# Shaping a nanobody against a phage head-tail connector protein

The target is a phage gp6-like head-tail connector protein from Bacillota, and the sequence used here may be just one domain of it.

Target sequence: MPGMTLLDKVKLHLRIDGSGDDVLLASLVSAAKQYLLNAGVREPNVEEEGNGKLSLYELAVSLYVGMIYDGDEKSKLDRAMTAIILQLKDYSGGDESA

The binder is a 122-residue nanobody, whose three variable loops are CDR1, CDR2 and CDR3.

Starting nanobody: QVQLQESGGGLVQAGGSLRLSCAASGTISSFILMGWYRQAPGKERELVASIISAGDTNYADSVKGRFTISRDNAKNTVYLQMNSLKPEDTAVYYCAVHEGGRRLRDDGFAYWGQGTQVTVSS

A model of the two together, with the target as the first chain:
Amino acid sequence: MPGMTLLDKVKLHLRIDGSGDDVLLASLVSAAKQYLLNAGVREPNVEEEGNGKLSLYELAVSLYVGMIYDGDEKSKLDRAMTAIILQLKDYSGGDESA
Amino acid sequence: QVQLQESGGGLVQAGGSLRLSCAASGTISSFILMGWYRQAPGKERELVASIISAGDTNYADSVKGRFTISRDNAKNTVYLQMNSLKPEDTAVYYCAVHEGGRRLRDDGFAYWGQGTQVTVSS
């Protein structure tokens, strides 16, 4: 199903209009992906869209980017992010790293 | 506390090349990203290139394929190689570093250089 890019979804989540910060936000999305990968969560394939894993991953990316871009309170973000990461690991069950 | 010093600006003819350097004094080992901004007279500052701590880079569409950001960790220095320069690239170029705790939405980079002028004549 065609849809918005990850960057577009992050911008929607953070209520960012226009494209003036697109380079900055793309860099923060890259940092978010690296953060999640280091925590054991890889970016889902497009085929994983239908089971909710992709949507949850996109939320995780948006929360990480928002922490840095908007300066959100770290303690609140840490608890939400921890819960999301644990749930994302459950989707994989036996993650088949490439 | 970190101080940033840009160098390498100057006057160049269209089609030419320049390499900007941004030397940091002090420790920036905990940065999330570093970037090069530019600001032409009467225009808003725009981020043209960025590099995150893991090494990934991003570019504004207006400079893709012409500009390359890189860094030398040993020298604590970030570079912007600018090729195929156009008059539209004329601006003051600033190096900026983000460490956590400040809002980027409000242009809240923790550290900024004083800028280096790049002028591209037609």

The site is largely helical. One part runs from target V23 to Q34 and faces CDR2 and neighboring binder residues. Another, around target I68, Y69 and D70, passes from helix into loop and mainly faces CDR3. Residues are numbered sequentially along each chain, not by an antibody scheme.

All structures and binding outcomes here come from computed predictions, not measurements. Each step makes one or two swaps in the best design so far and is compared with it.

## CDR2 and the helix around target S27

The first step, S50→Y + R105→I, is predicted to diminish binding sharply. In the starting design, CDR2's S50 hydrogen-bonds to target S27. CDR3's R105 forms a salt bridge with target D70, hydrogen-bonds to the backbone of target L14, and both packs against target Y69 and bonds to it backbone to backbone. Tyrosine may be too large for the first role, and isoleucine has no charge for the second. The variant has no reliable modelled pose, so these reasons are inferences.

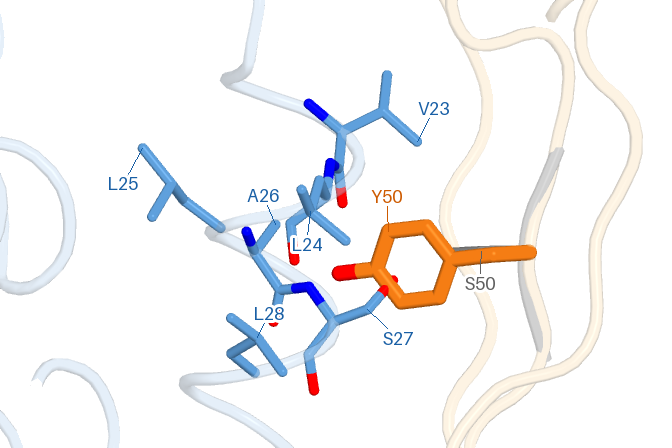
S50→Y overlaid on the earlier pose near target L24, S27 and L28, with the old side chain gray, the new one orange and target residues blue. Here and below, any dashes link polar atoms that lie close in one sampled model; the text counts only contacts that most of the models share.

For N58→G alone, the predicted effect is negative. Binder N58, in CDR2, rests against target A26 and hydrogen-bonds to target S27. Glycine has no side chain for either job and also makes the backbone more flexible. The variant cannot be placed with confidence, but the loss suggests that a side chain here is useful.

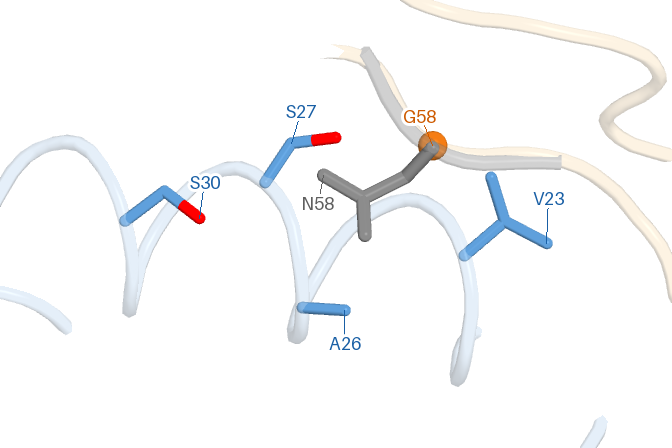
N58→G overlaid on the earlier pose beside target A26 and S27.

N58→Y + R102→K is also predicted to diminish binding, and its pose is uncertain. Binder R102, in CDR3, only grazes target I68, and lysine preserves its charge. The likelier cause is the large tyrosine ring crowding the helix at target A26 and S27, although the pairing leaves this unproven.

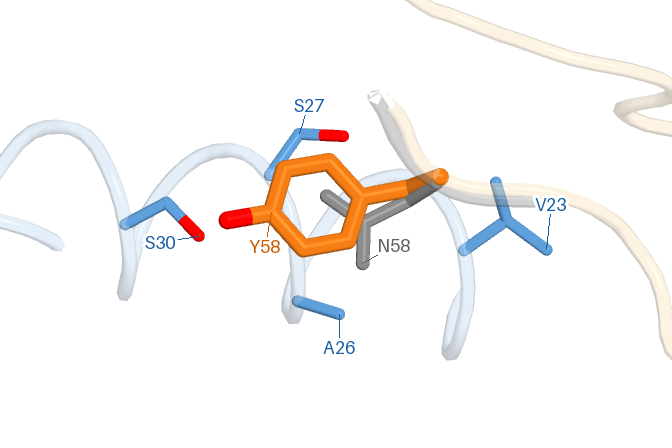
N58→Y overlaid on the earlier pose near target V23, A26, S27 and S30.

With S50→L + R105→L, the predicted effect is strongly negative, and no dependable pose emerges. Leucine can replace neither the serine's hydrogen bond to target S27 nor the arginine's salt bridge to target D70. As in the first step, two polar contacts are exchanged for bulky, largely nonpolar groups, and their separate costs are unknown.

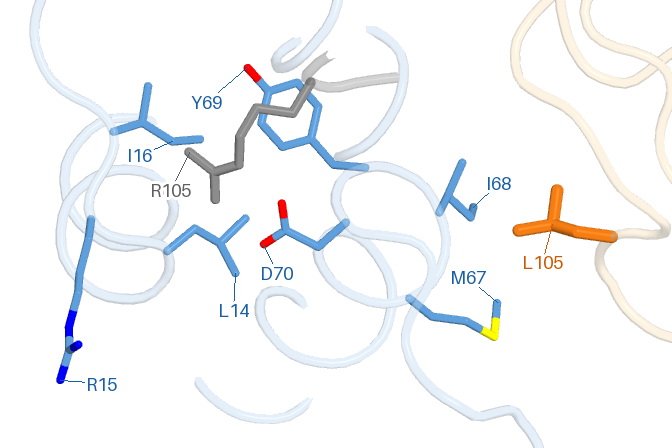
R105→L overlaid on the earlier pose near target L14, Y69 and D70.

## The CDR3 arginines and nearby packing

R103→S + R105→G is predicted to diminish binding. Like R105, binder R103 forms a salt bridge with target D70, and it also packs against that residue and hydrogen-bonds to its backbone. The swaps remove both positive charges that engage this aspartate, which could explain the loss, though there is no trustworthy pose to confirm it.

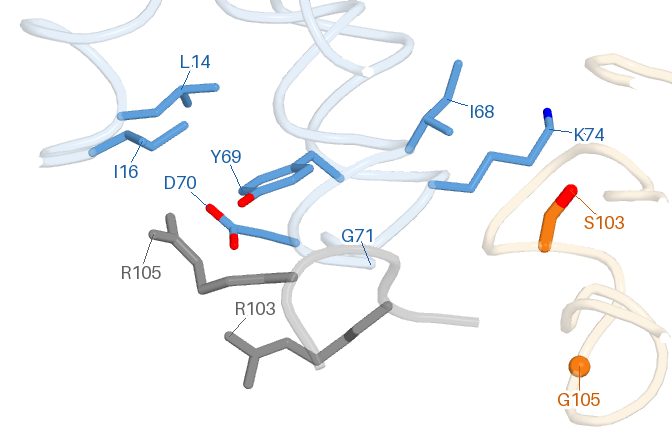
R103→S + R105→G overlaid on the earlier pose near target L14, Y69 and D70.

The predicted effect of E99→R + R103→S is negative too, with the binder's placement unresolved. Binder E99, in CDR3, has no steady target contact, while serine at 103 is short and uncharged, a poor substitute beside target D70. An arginine added elsewhere in the loop does not appear to compensate, and reversing the charge at 99 may carry its own cost.

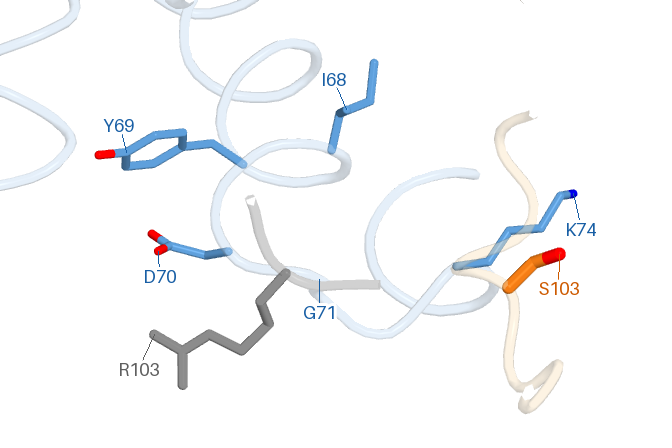
R103→S overlaid on the earlier pose near target Y69, D70 and G71.

I32→L + S50→E is predicted to diminish binding greatly and yields no convincing pose. Binder I32, in CDR1, packs against target I68, and leucine keeps the same size and hydrophobic character. Glutamate is the more drastic change, putting a long, charged side chain where a small hydroxyl met target S27. Chemistry makes it the stronger suspect.

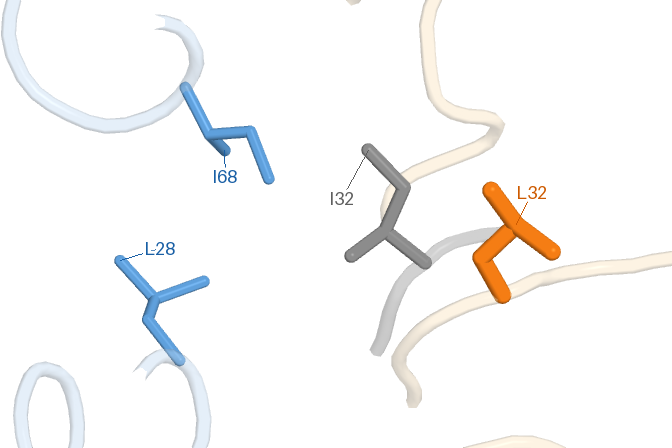
I32→L overlaid on the earlier pose near target L28 and I68.

A54→L + L104→M has a large negative predicted effect. CDR2's A54 lies against target Q34, where a leucine may not fit. CDR3's L104 spans both parts of the site, packing against target L24, L28 and Y69 and sharing a backbone hydrogen bond with Y69. Flexible, unbranched methionine may fill that space less well. With no secure pose and no separate test, either swap could be responsible.

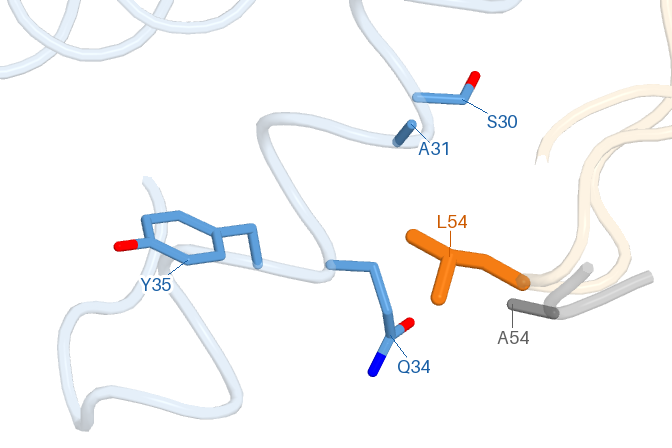
A54→L overlaid on the earlier pose near target S30, A31 and Q34.

R103→K leaves predicted binding essentially unchanged. The lysine still packs against target D70, but the salt bridge and the hydrogen bond to its backbone are gone. Those particular bonds seem dispensable, at least while a long, positive side chain remains and binder R105 is intact. The starting nanobody is still the best design so far.

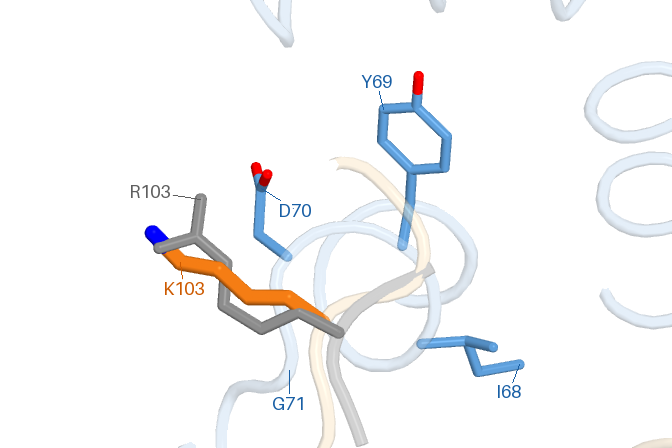
R103→K beside target Y69, D70 and G71.

## CDR3 along target I68 to L77

G100→F is predicted to boost binding greatly. Binder G100 makes no steady target contact, whereas the phenylalanine packs against target I68, K74 and L77. Its broad ring probably covers nonpolar surface that was going unused, including the hydrocarbon part of the lysine side chain.

Other contacts shift as well. Binder G101 gains a backbone-to-backbone hydrogen bond with target D72, and binder D56 meets target S30, while binder L104 loses touch with target L28. Because this is a single swap, the gain belongs to F100, which is carried forward.

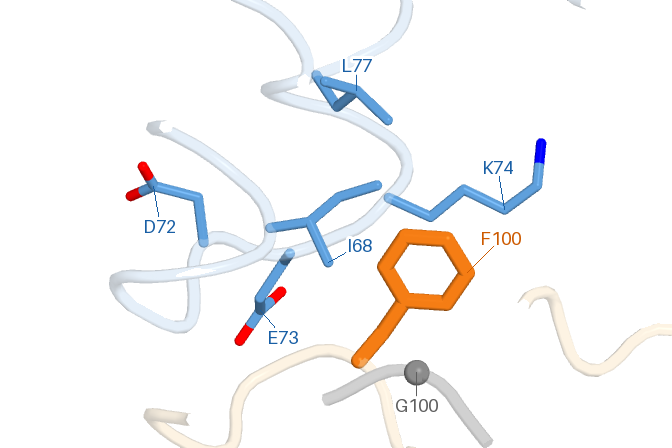
G100→F among target I68, D72, K74 and L77.

For R102→K + R105→L, the predicted effect is negative. Binder position 102 stays marginal, brushing target I68 and G71 before and only G71 afterward. The leucine at 105 holds none of the arginine's contacts with target L14, Y69 or D70.

The disturbance reaches its neighbors: binder R103 loses its packing and salt bridge with target D70, and binder L104 its backbone bond to target Y69. A new contact between binder L33 and target S27 does not make up for this. R105 plausibly holds this stretch of CDR3 in place, which fits every earlier variant lacking it. Both swaps are dropped.

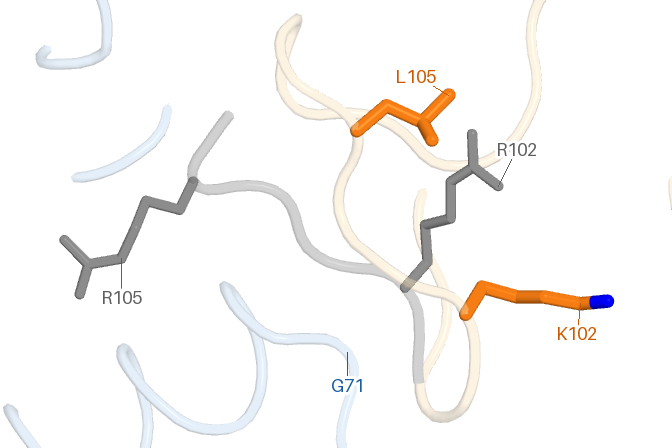
R102→K + R105→L near target G71, with the old binder overlaid on the new pose.

## The faces against target S27 and I68

S50→T + H98→Y is predicted to boost binding. Threonine keeps the hydrogen bond to target S27 and adds packing against it, presumably through its extra methyl group. Unlike tyrosine, leucine or glutamate, it offers a hydroxyl at the same short reach as serine. In CDR3, Y98 packs against target I68 as the histidine did, but with a larger ring. Binder L33 loses its contact with target L24. The credit cannot be divided, and both swaps join F100 in the best design so far.

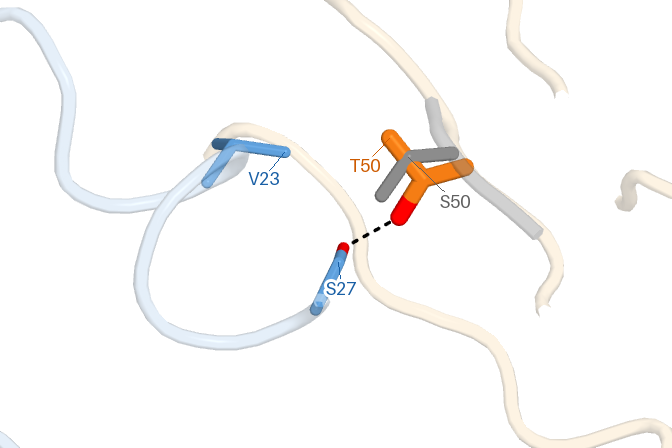
S50→T beside target V23 and S27.

The predicted effect of I32→L + N58→V is positive. Binder L32 keeps the contact with target I68. Valine at 58 gives up the hydrogen bond to target S27 but packs against target V23, A26 and S27. Binder F100's contact with target L77, which comes and goes between models, is present again.

Position 58 therefore seems to need a compact side chain that fits the helix more than it needs a hydrogen bond: glycine offers too little and tyrosine probably too much. That L32 is tolerated here also points to glutamate as the trouble in I32→L + S50→E. Both new swaps are kept, although neither is tested alone.

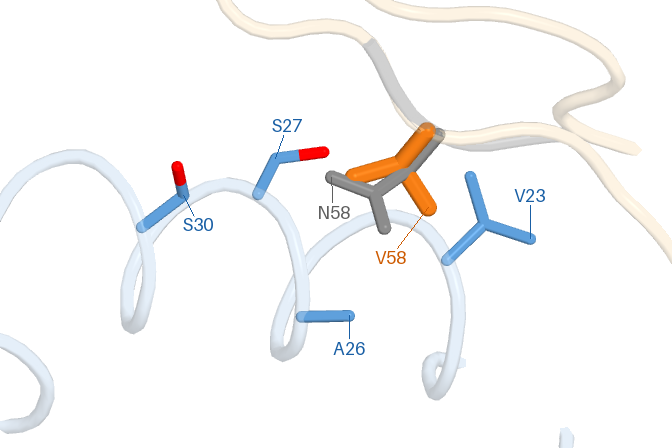
N58→V against target V23, A26 and S27.

F100→L is predicted to diminish binding severely. Where the ring touched target I68, K74 and L77, leucine makes no steady contact. Elsewhere, binder R105 regains a hydrogen bond to the backbone of target L14, and binder L33 leaves target S27. Hydrophobic character alone appears insufficient at 100, and the reach and flat face of the ring probably matter. F100 stays.

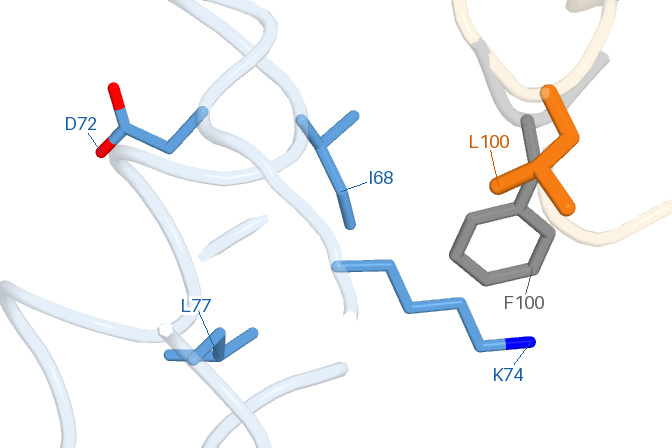
F100→L near target I68, K74 and L77.

With L33→F + D106→L, the predicted effect is negative. CDR1's L33 packs against target S27, while the phenylalanine meets target L24 and L28 instead. Binder position 106, in CDR3, has no steady target contact with either side chain. The contacts do not explain the loss, since the new packing looks chemically reasonable. Neither swap is kept.

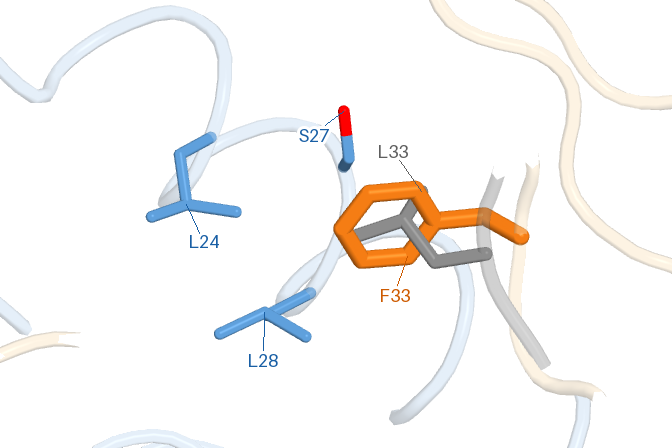
L33→F near target L24, S27 and L28.

L33→I + T50→A is predicted to diminish binding substantially, and the variant has no reliable pose. Both original binder residues touch target S27. Alanine removes the hydroxyl that hydrogen-bonds to it, and isoleucine branches closer to the backbone than leucine, which may alter the fit. The result is consistent with a need for a small hydroxyl side chain at 50, but does not isolate it.

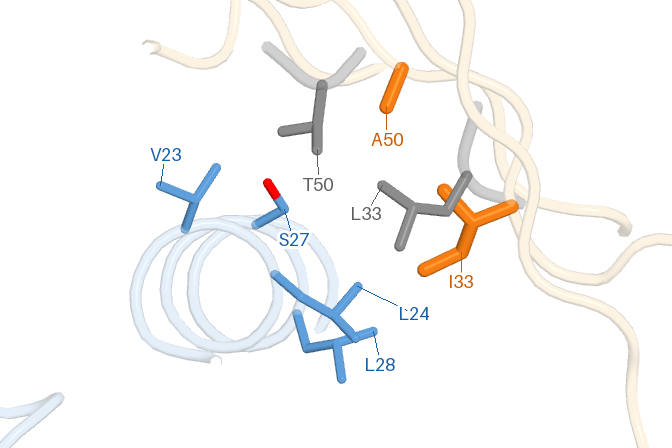
L33→I + T50→A overlaid on the earlier pose near target L24, S27 and L28.

## What this target asks of a binder

The best design overall carries I32→L + S50→T + N58→V + H98→Y + G100→F. Its modelled interface is confident, and it is predicted to bind far better than the starting nanobody.

Final nanobody: QVQLQESGGGLVQAGGSLRLSCAASGTISSFLLMGWYRQAPGKERELVATIISAGDTVYADSVKGRFTISRDNAKNTVYLQMNSLKPEDTAVYYCAVYEFGRRLRDDGFAYWGQGTQVTVSS

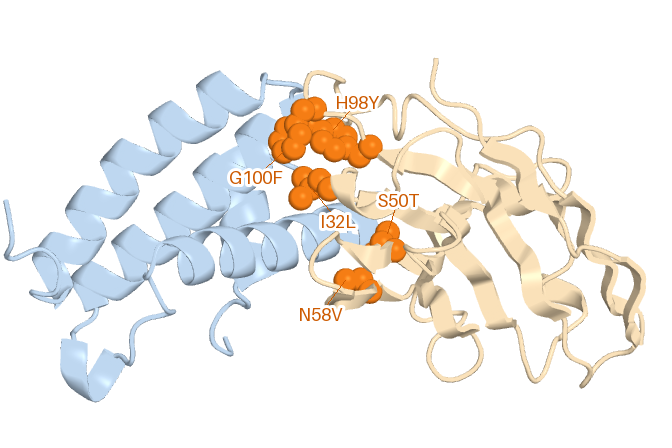
The whole final complex, with the target pale blue, the binder pale orange and side chains that differ from the start as orange spheres.

The predictions most clearly favor an aromatic ring at binder position 100, where phenylalanine covers target I68, K74 and L77 and neither glycine nor leucine substitutes. Binder L32 and Y98 add packing around target I68. Next to them, the predictions favor arginine at 105 for its salt bridge to target D70, with the backbones of binder 104 and 105 bonded to target Y69. Position 103 accepts arginine or lysine.

Along the helix bearing target S27, they favor compact side chains: a small hydroxyl residue such as threonine at binder 50, and valine at 58. Binder L33, A54 and L104 are best left alone on present evidence, as are the untested L47, I52 and F109, which also pack against this helix.

The changes to avoid are bulk, charge or loss of the hydroxyl at 50, glycine or a large ring at 58, and uncharged residues at 103 or 105. Most of these warnings rest on paired swaps, so they are less certain than the single-swap results for phenylalanine at 100 and against glycine at 58.